# Redesigning a minibinder for a TfoX C-terminal domain

The target is a bacterial TfoX C-terminal domain-containing protein.

Target sequence: MHDELLSLRNLGKTSVQWLHASGIHTAADLRRLGAVSSYRAVKSRGFGASKVLLYAIEGALRDVPWQQLPAPLKEQLNRSLSDERDN

Starting minibinder: MKKIIKKIEKLVAKVAKKLDDKKLIKKLVKAARELIKMLKKEGTPASLKVAEDIALSIAHLEMTADDPNAEEHLKYFLKGIAKLLKILKNQ

Co-folded model of the target and the binder:
């Protein structure tokens, strides 16, 4: 079956499988939730995702390699991730 | 630290010439992990930042290693490592 998420930059089979298992199936789902909420959903399911998945998703939504994300954006993502209410 | 940086530069060049050589890629990752250990032992904010960026690059490479797009991911990994080594050499 063709997989819309697998066509996105930075993402591969493993990360897409984690997203599907977390209820995130389409590019629209990913865009609606955003990188922080999507990453949290994957982590809350117990998958061994490292923080690079957070950056990979943000880059996917922006269609850029995650290595090219500006440092201020990465800092903003990490601040949003540290919101204790979602743990 | 100069020796491990030179080793990694040589491995980056070799991997860039043969992107499907998994043994050579493993050697590069191993050398990069040794550099991370040295940077953490040095412990300055700049060294720790570079160590984190190397570790993130390795994690992404390993997460995508067997995908159809693995060569694209490897190319960005090589470019990223080269930039990080340049930062270290300018310190």
């Amino acid at each position: 079956m063709h997989d819309e998420l697998l066509s996105l930059r930075n993402l591969g089979k493993t990360s897409v499988q984690w997203l599907h298992a977390s209820g995130i199936h389409t590019a629209a789902d990913l865009r609606r939730l955003g990188a922080v909420s999507s990453y949290r959903a994957v982590k809350s399911r117990g998958f061994g995702a490292s923080k690079v998945l957070l950056y990979a998703i943000e880059g996917a939504l922006r269609d850029v390699p995650w290595q090219q994300l500006p440092a201020p954006l990465k800092e903003q993502l990490n601040r949003s991730l540290s919101d204790e209410r979602d743990n | 630290m100069k020796k491990i940086i030179k080793k990694i530069e040589k491995l980056v060049a070799k991997v860039a010439k043969k992107l499907d050589d998994k043994k050579l890629i493993k050697k590069l990752v191993k050398a990069a992990r040794e550099l991370i250990k040295m940077l953490k032992k040095e412990g300055t904010p700049a060294s720790l930042k570079v160590a984190e960026d190397i570790a993130l690059s390795i994690a992404h490479l390993e997460m995508t290693a067997d995908d159809p797009n693995a060569e694209e991911h490897l190319k960005y990994f090589l470019k990223g490592i080269a930039k990080l080594l340049k930062i270290l050499k300018n310190q």

All structures and outcomes here are computed: each verdict rests on a prediction model's score for the interface, with nothing measured in an assay.

## 1. H73N

Changing H73, in the binder's fourth helix, to asparagine gives a far poorer predicted binder than the starting design, our first template. The histidine rests against target N10, and with asparagine the model cannot place the binder confidently. The smaller amide may be unable to supply the ring's packing surface.

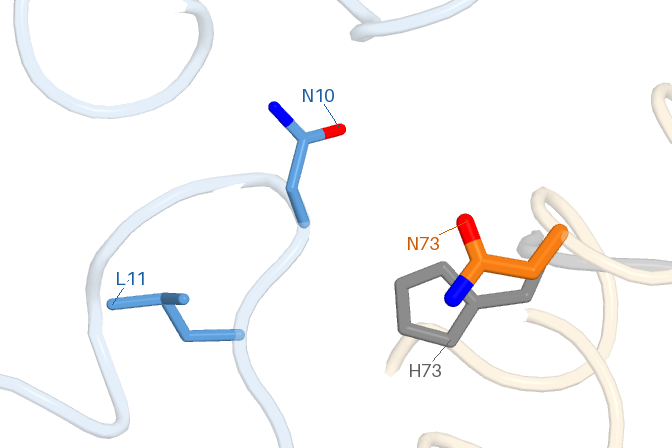
H73N beside target N10 and L11, with the old side chain in gray, the new one in orange and target residues in blue. The close-ups each come from a single predicted structure, whose polar contacts are dashed; the description keeps to bonds found in a majority of the models.

## 2. E72L

E72L, one residue earlier in helix 4, is far inferior to the template by the score. The glutamate forms a salt bridge with target R9. Leucine has no charge to offer the arginine, and no reliable binding mode emerges, which suggests that this pairing helps anchor the binder.

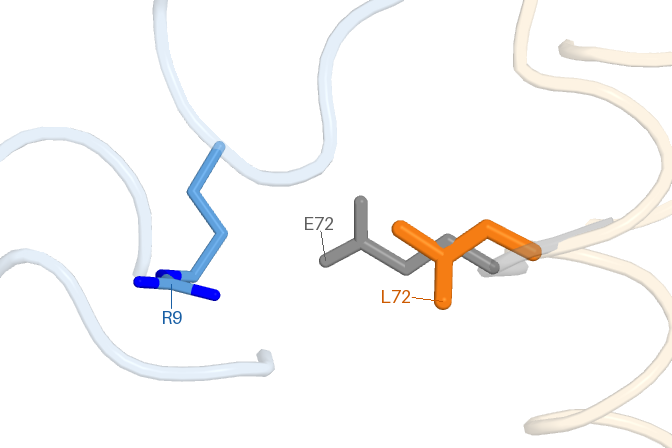
E72L with target R9.

## 3. S57Y

With S57Y in helix 3, the design is less likely to bind, by the model. The serine only grazes target W66, whereas tyrosine lies against both W66 and Q67. Elsewhere, however, binder D67 stops packing against target K13. The bulky ring may gain its local contacts by shifting how the binder sits.

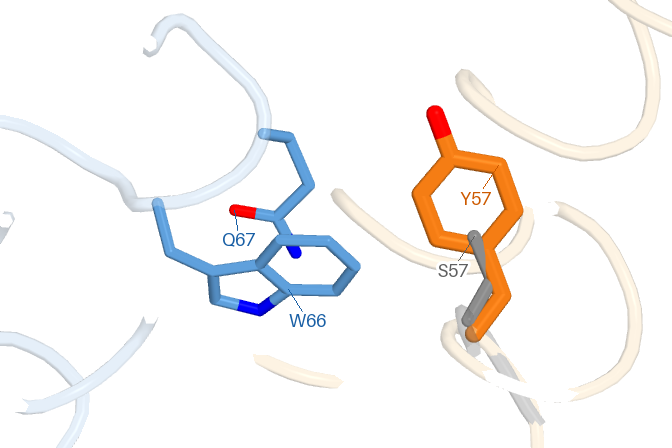
S57Y next to target W66 and Q67.

## 4. H60Q

Glutamine in place of H60, in helix 3, makes a much poorer predicted binder. The histidine hydrogen-bonds to the target's N10 backbone and to W66, while nestling against target V52 and W66. Glutamine can also form hydrogen bonds, yet the modelled complex becomes uncertain. The site probably favors polar groups held in a flat, rigid ring.

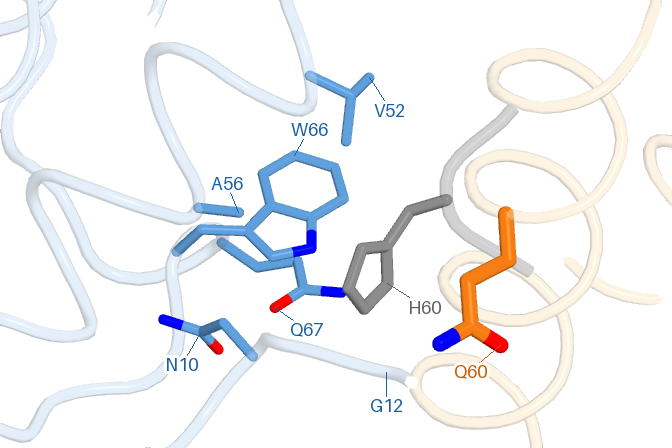
H60Q among target residues including N10, V52 and W66.

## 5. L56A

By the score, L56A in helix 3 is far inferior to the template. The leucine covers a largely nonpolar surface formed by target K51, V52, Y55 and W66. Cutting it back to a methyl group leaves the model unsure of the docking, plausibly because too little hydrophobic surface is buried.

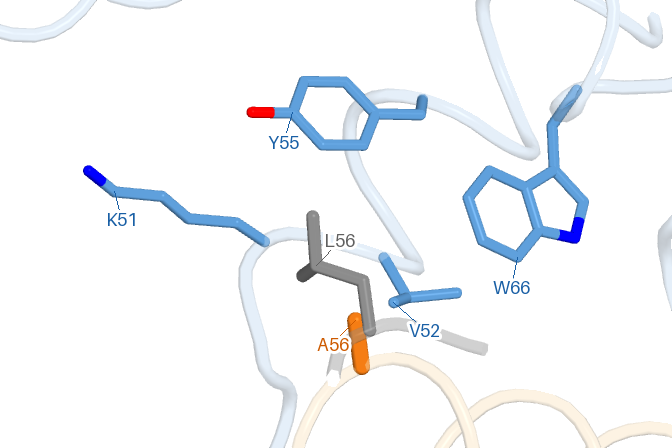
L56A with target K51, V52, Y55 and W66.

## 6. K79A

K79A, in helix 4, yields a better predicted binder and becomes the template. Neither the lysine nor the alanine holds a consistent contact with the target, and elsewhere binder M63 loses its packing against target S15. The contacts do not explain the gain.

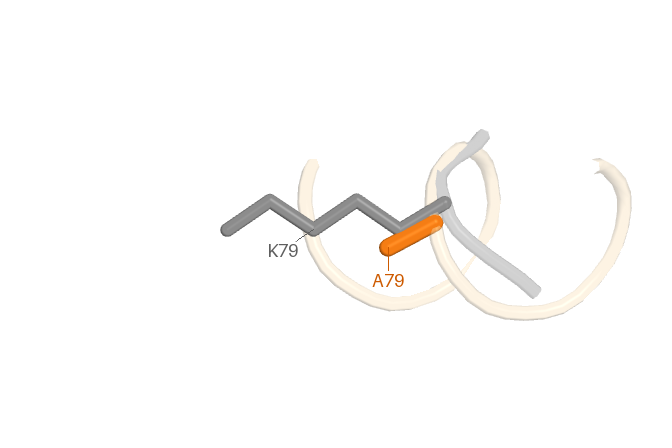
K79A, with no target residue near enough to draw.

## 7. H60F

Phenylalanine at binder position 60 is inferior by the score to the new template's histidine. Its ring sits against target N10, V52 and W66 but makes neither hydrogen bond. Binder S57, which packs against target W66 in this template, loses that contact, and binder H73 parts from target N10. Together with H60Q, this suggests that histidine suits the site by being both a ring and a hydrogen-bonding group.

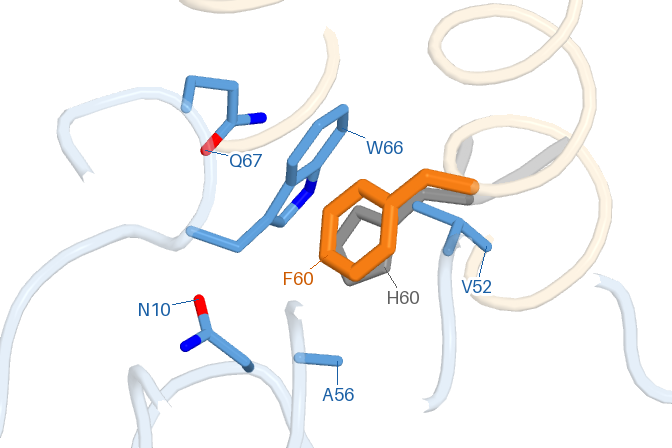
H60F surrounded by target N10, V52, A56, W66 and Q67.

## 8. E52D

The helix 3 change E52D leaves the design less likely to bind, by the model. The glutamate just brushes target K51. Aspartate, with the same charge but one carbon fewer, has no lasting target contact, and the packing of binder S57 against target W66 also goes. Reach toward the lysine may matter, though so faint a contact is thin evidence.

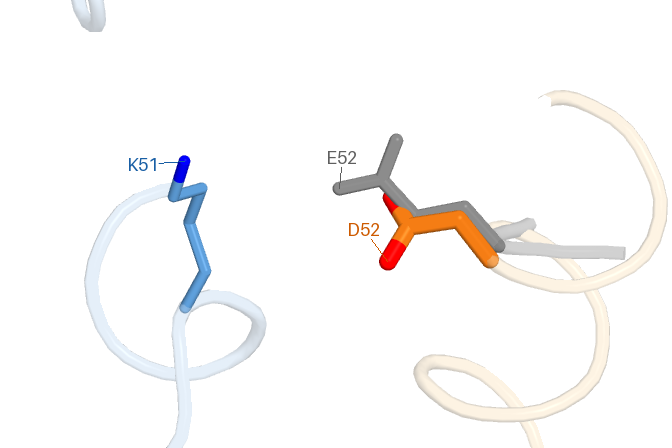
E52D near target K51.

## 9. D67N

D67N, in the loop between binder helices 3 and 4, produces a far poorer predicted binder. The aspartate fits against target G12 and K13 and hydrogen-bonds to the K13 backbone. Asparagine has nearly the same shape, but the model finds no convincing complex. Charge is the likely difference: target K13 begins a helix, where exposed backbone NH groups tend to welcome a carboxylate.

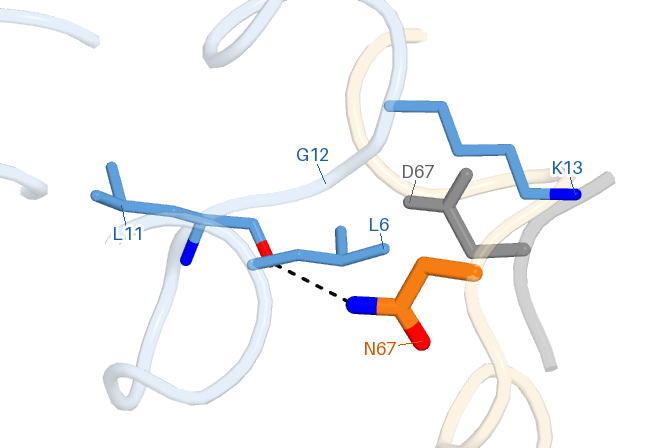
D67N alongside target L6, L11, G12 and K13.

## 10. S57Y

S57Y is now made on the template carrying K79A, and it is again inferior by the score. Serine already meets target W66 here, and tyrosine extends the contact to Q67. This time binder K49 also comes close to target K74, pairing two positive charges. In both backgrounds, the larger side chain seems to carry a cost elsewhere in the interface.

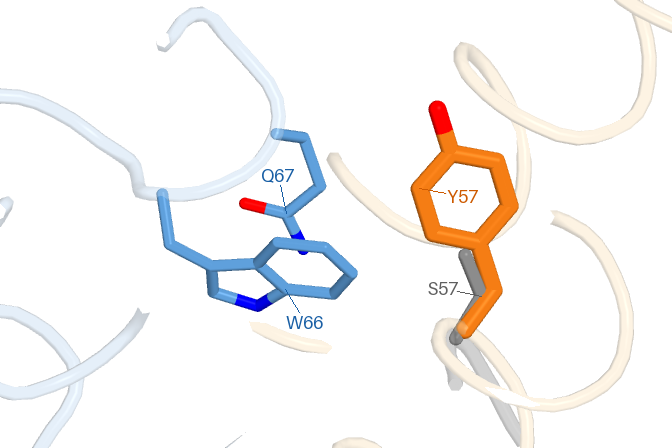
S57Y with target W66 and Q67.

## 11. D66W

Tryptophan in place of the binder's loop residue D66 makes binding much less likely, by the model. The aspartate has only a marginal contact with target K13, yet the variant has no dependable placement on the target. That contact hardly accounts for so large a drop. Losing a negative charge near the lysine, or distorting the loop that carries binder D67, could contribute.

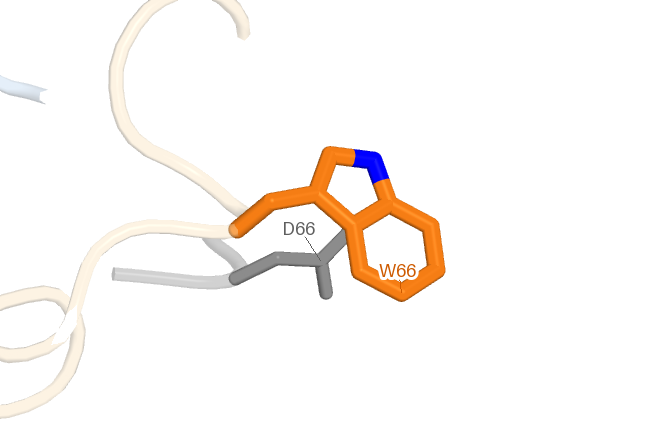
D66W, with no target residue within drawing distance.

## 12. L84N

L84N, late in helix 4, is far inferior by the score. The leucine has no regular partner on the target, so interface contacts cannot explain why the docking becomes uncertain. The cause may lie within the binder, since asparagine is poor at both hydrophobic packing and helix formation.

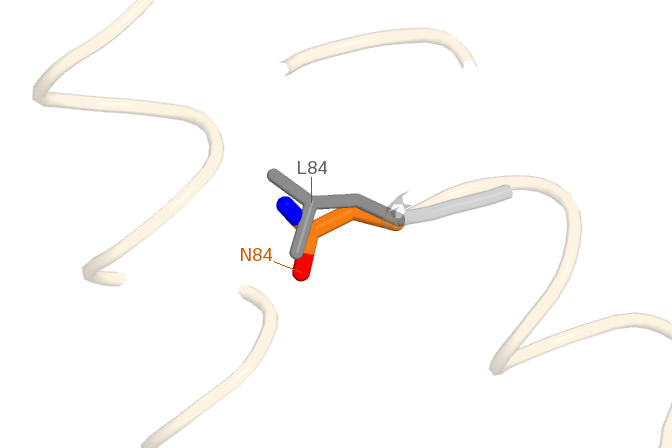
L84N laid onto the template's pose, with no target residue close enough to show.

## 13. A59E

A59E, in helix 3, gives a far better predicted binder and joins K79A in the template. Alanine scarcely reaches target S50, while glutamate hydrogen-bonds to it and leans against target V52. The longer side chain appears to use both its parts, the carboxylate for the polar contact and the carbon stem for packing.

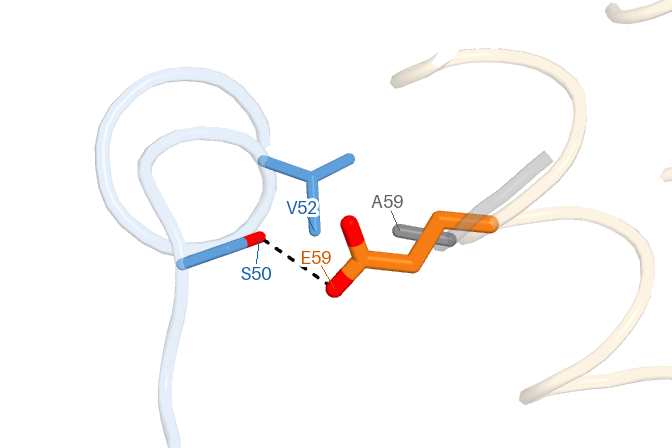
A59E facing target S50 and V52.

## 14. L56A

Made on the K79A/A59E template, L56A is less likely to bind, by the model. Leucine here contacts target V52 and Y55, and alanine gives up both, touching W66 instead. The penalty is milder than in variant 5, perhaps because binder E59 now helps hold the helix in place, but the larger hydrophobic side chain is still preferred.

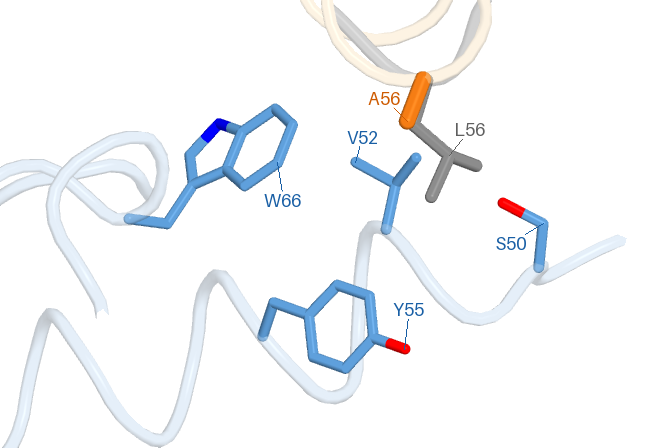
L56A with target S50, V52, Y55 and W66.

## 15. E72F

A much poorer predicted binder results from E72F in helix 4. The change removes the glutamate's salt bridge with target R9, and the model no longer settles on a trustworthy arrangement. Aromatic rings can stack against arginine, but phenylalanine fares as badly as leucine in broad terms, pointing to a need for negative charge near R9.

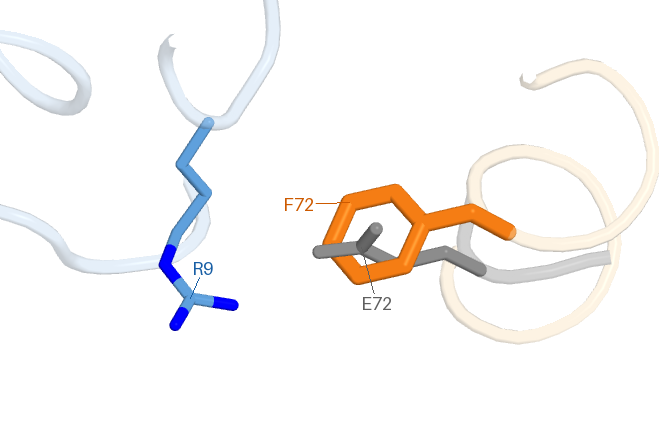
E72F beside target R9.

## 16. H73F

H73F, also in helix 4, is far inferior to the template by the score. Histidine lies against target N10, whereas the phenylalanine variant cannot be docked with confidence. Since neither a polar amide nor a nonpolar ring substitutes, the position may need histidine's combination of shape and polarity.

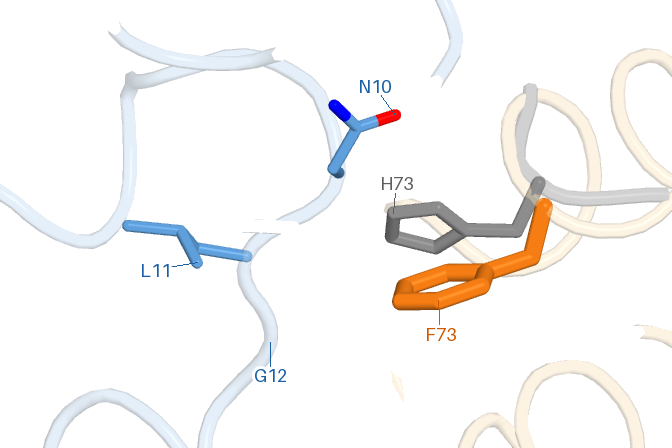
H73F laid onto the template's pose, near target N10, L11 and G12.

## 17. Y76D

Y76D, in helix 4, is superior by the score and is kept. Tyrosine hydrogen-bonds to target R9 and packs against R9 and P65. Aspartate retains the P65 contact and forms a salt bridge with R9, while binder E72 loses its own bridge to that arginine. The target residue thus swaps acidic partners, and the gain suggests that position 76 presents the charge more favorably.

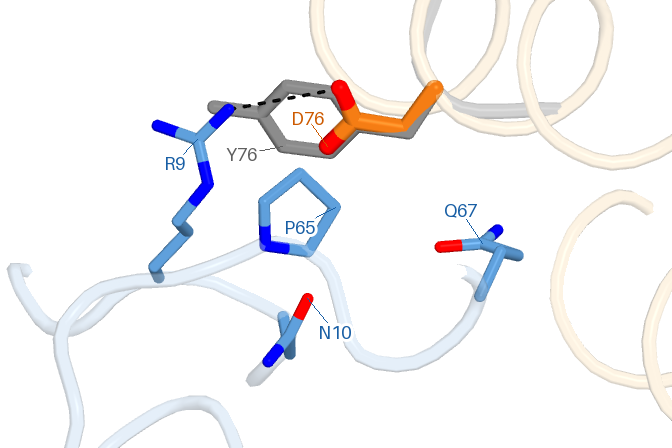
Y76D with target R9, N10, P65 and Q67.

## What the target wants from a binder

The best design carries A59E/Y76D/K79A and is a far better predicted binder than the start, with a confidently modelled interface.

Final sequence: MKKIIKKIEKLVAKVAKKLDDKKLIKKLVKAARELIKMLKKEGTPASLKVAEDIALSIEHLEMTADDPNAEEHLKDFLAGIAKLLKILKNQ

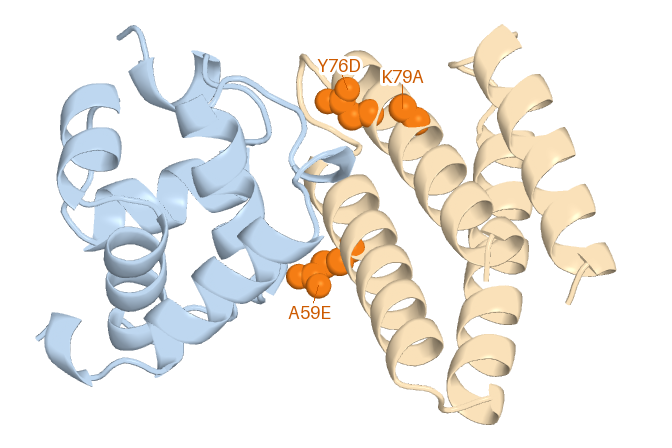
The final complex, with the target in pale blue, the binder in pale orange and the side chains changed by A59E/Y76D/K79A as orange spheres.

The predictions favor an interface centered on binder helix 3, laid across target V52, Y55 and W66. They prefer a sizeable hydrophobic side chain at binder position 56, a small one at 57, and a glutamate at 59 that reaches target S50. At 60 they favor histidine, which both packs and hydrogen-bonds. In the final model, binder M63 also rests on target T14 and W18, and binder K49 and D53 form salt bridges with target E75 and K74 respectively, though no variant tests those three positions.

Beyond that helix, the model favors well-placed acids. Binder D67 meets the backbone of target K13, with binder P68 packing alongside. Target R9 appears to want a carboxylate partner, supplied first by binder E72 and finally by D76, while target N10 is best matched by histidine at binder position 73. Away from direct contact, alanine is preferred to lysine at binder position 79.

The predictions argue against removing R9's acidic partner, neutralizing binder D67, trimming L56, or adding aromatic bulk at 57 or 66. They also discourage seemingly mild swaps, such as an amide or phenylalanine for either interface histidine, or aspartate for E52. Even a residue without steady target contact, such as binder L84, is best not assumed free to change.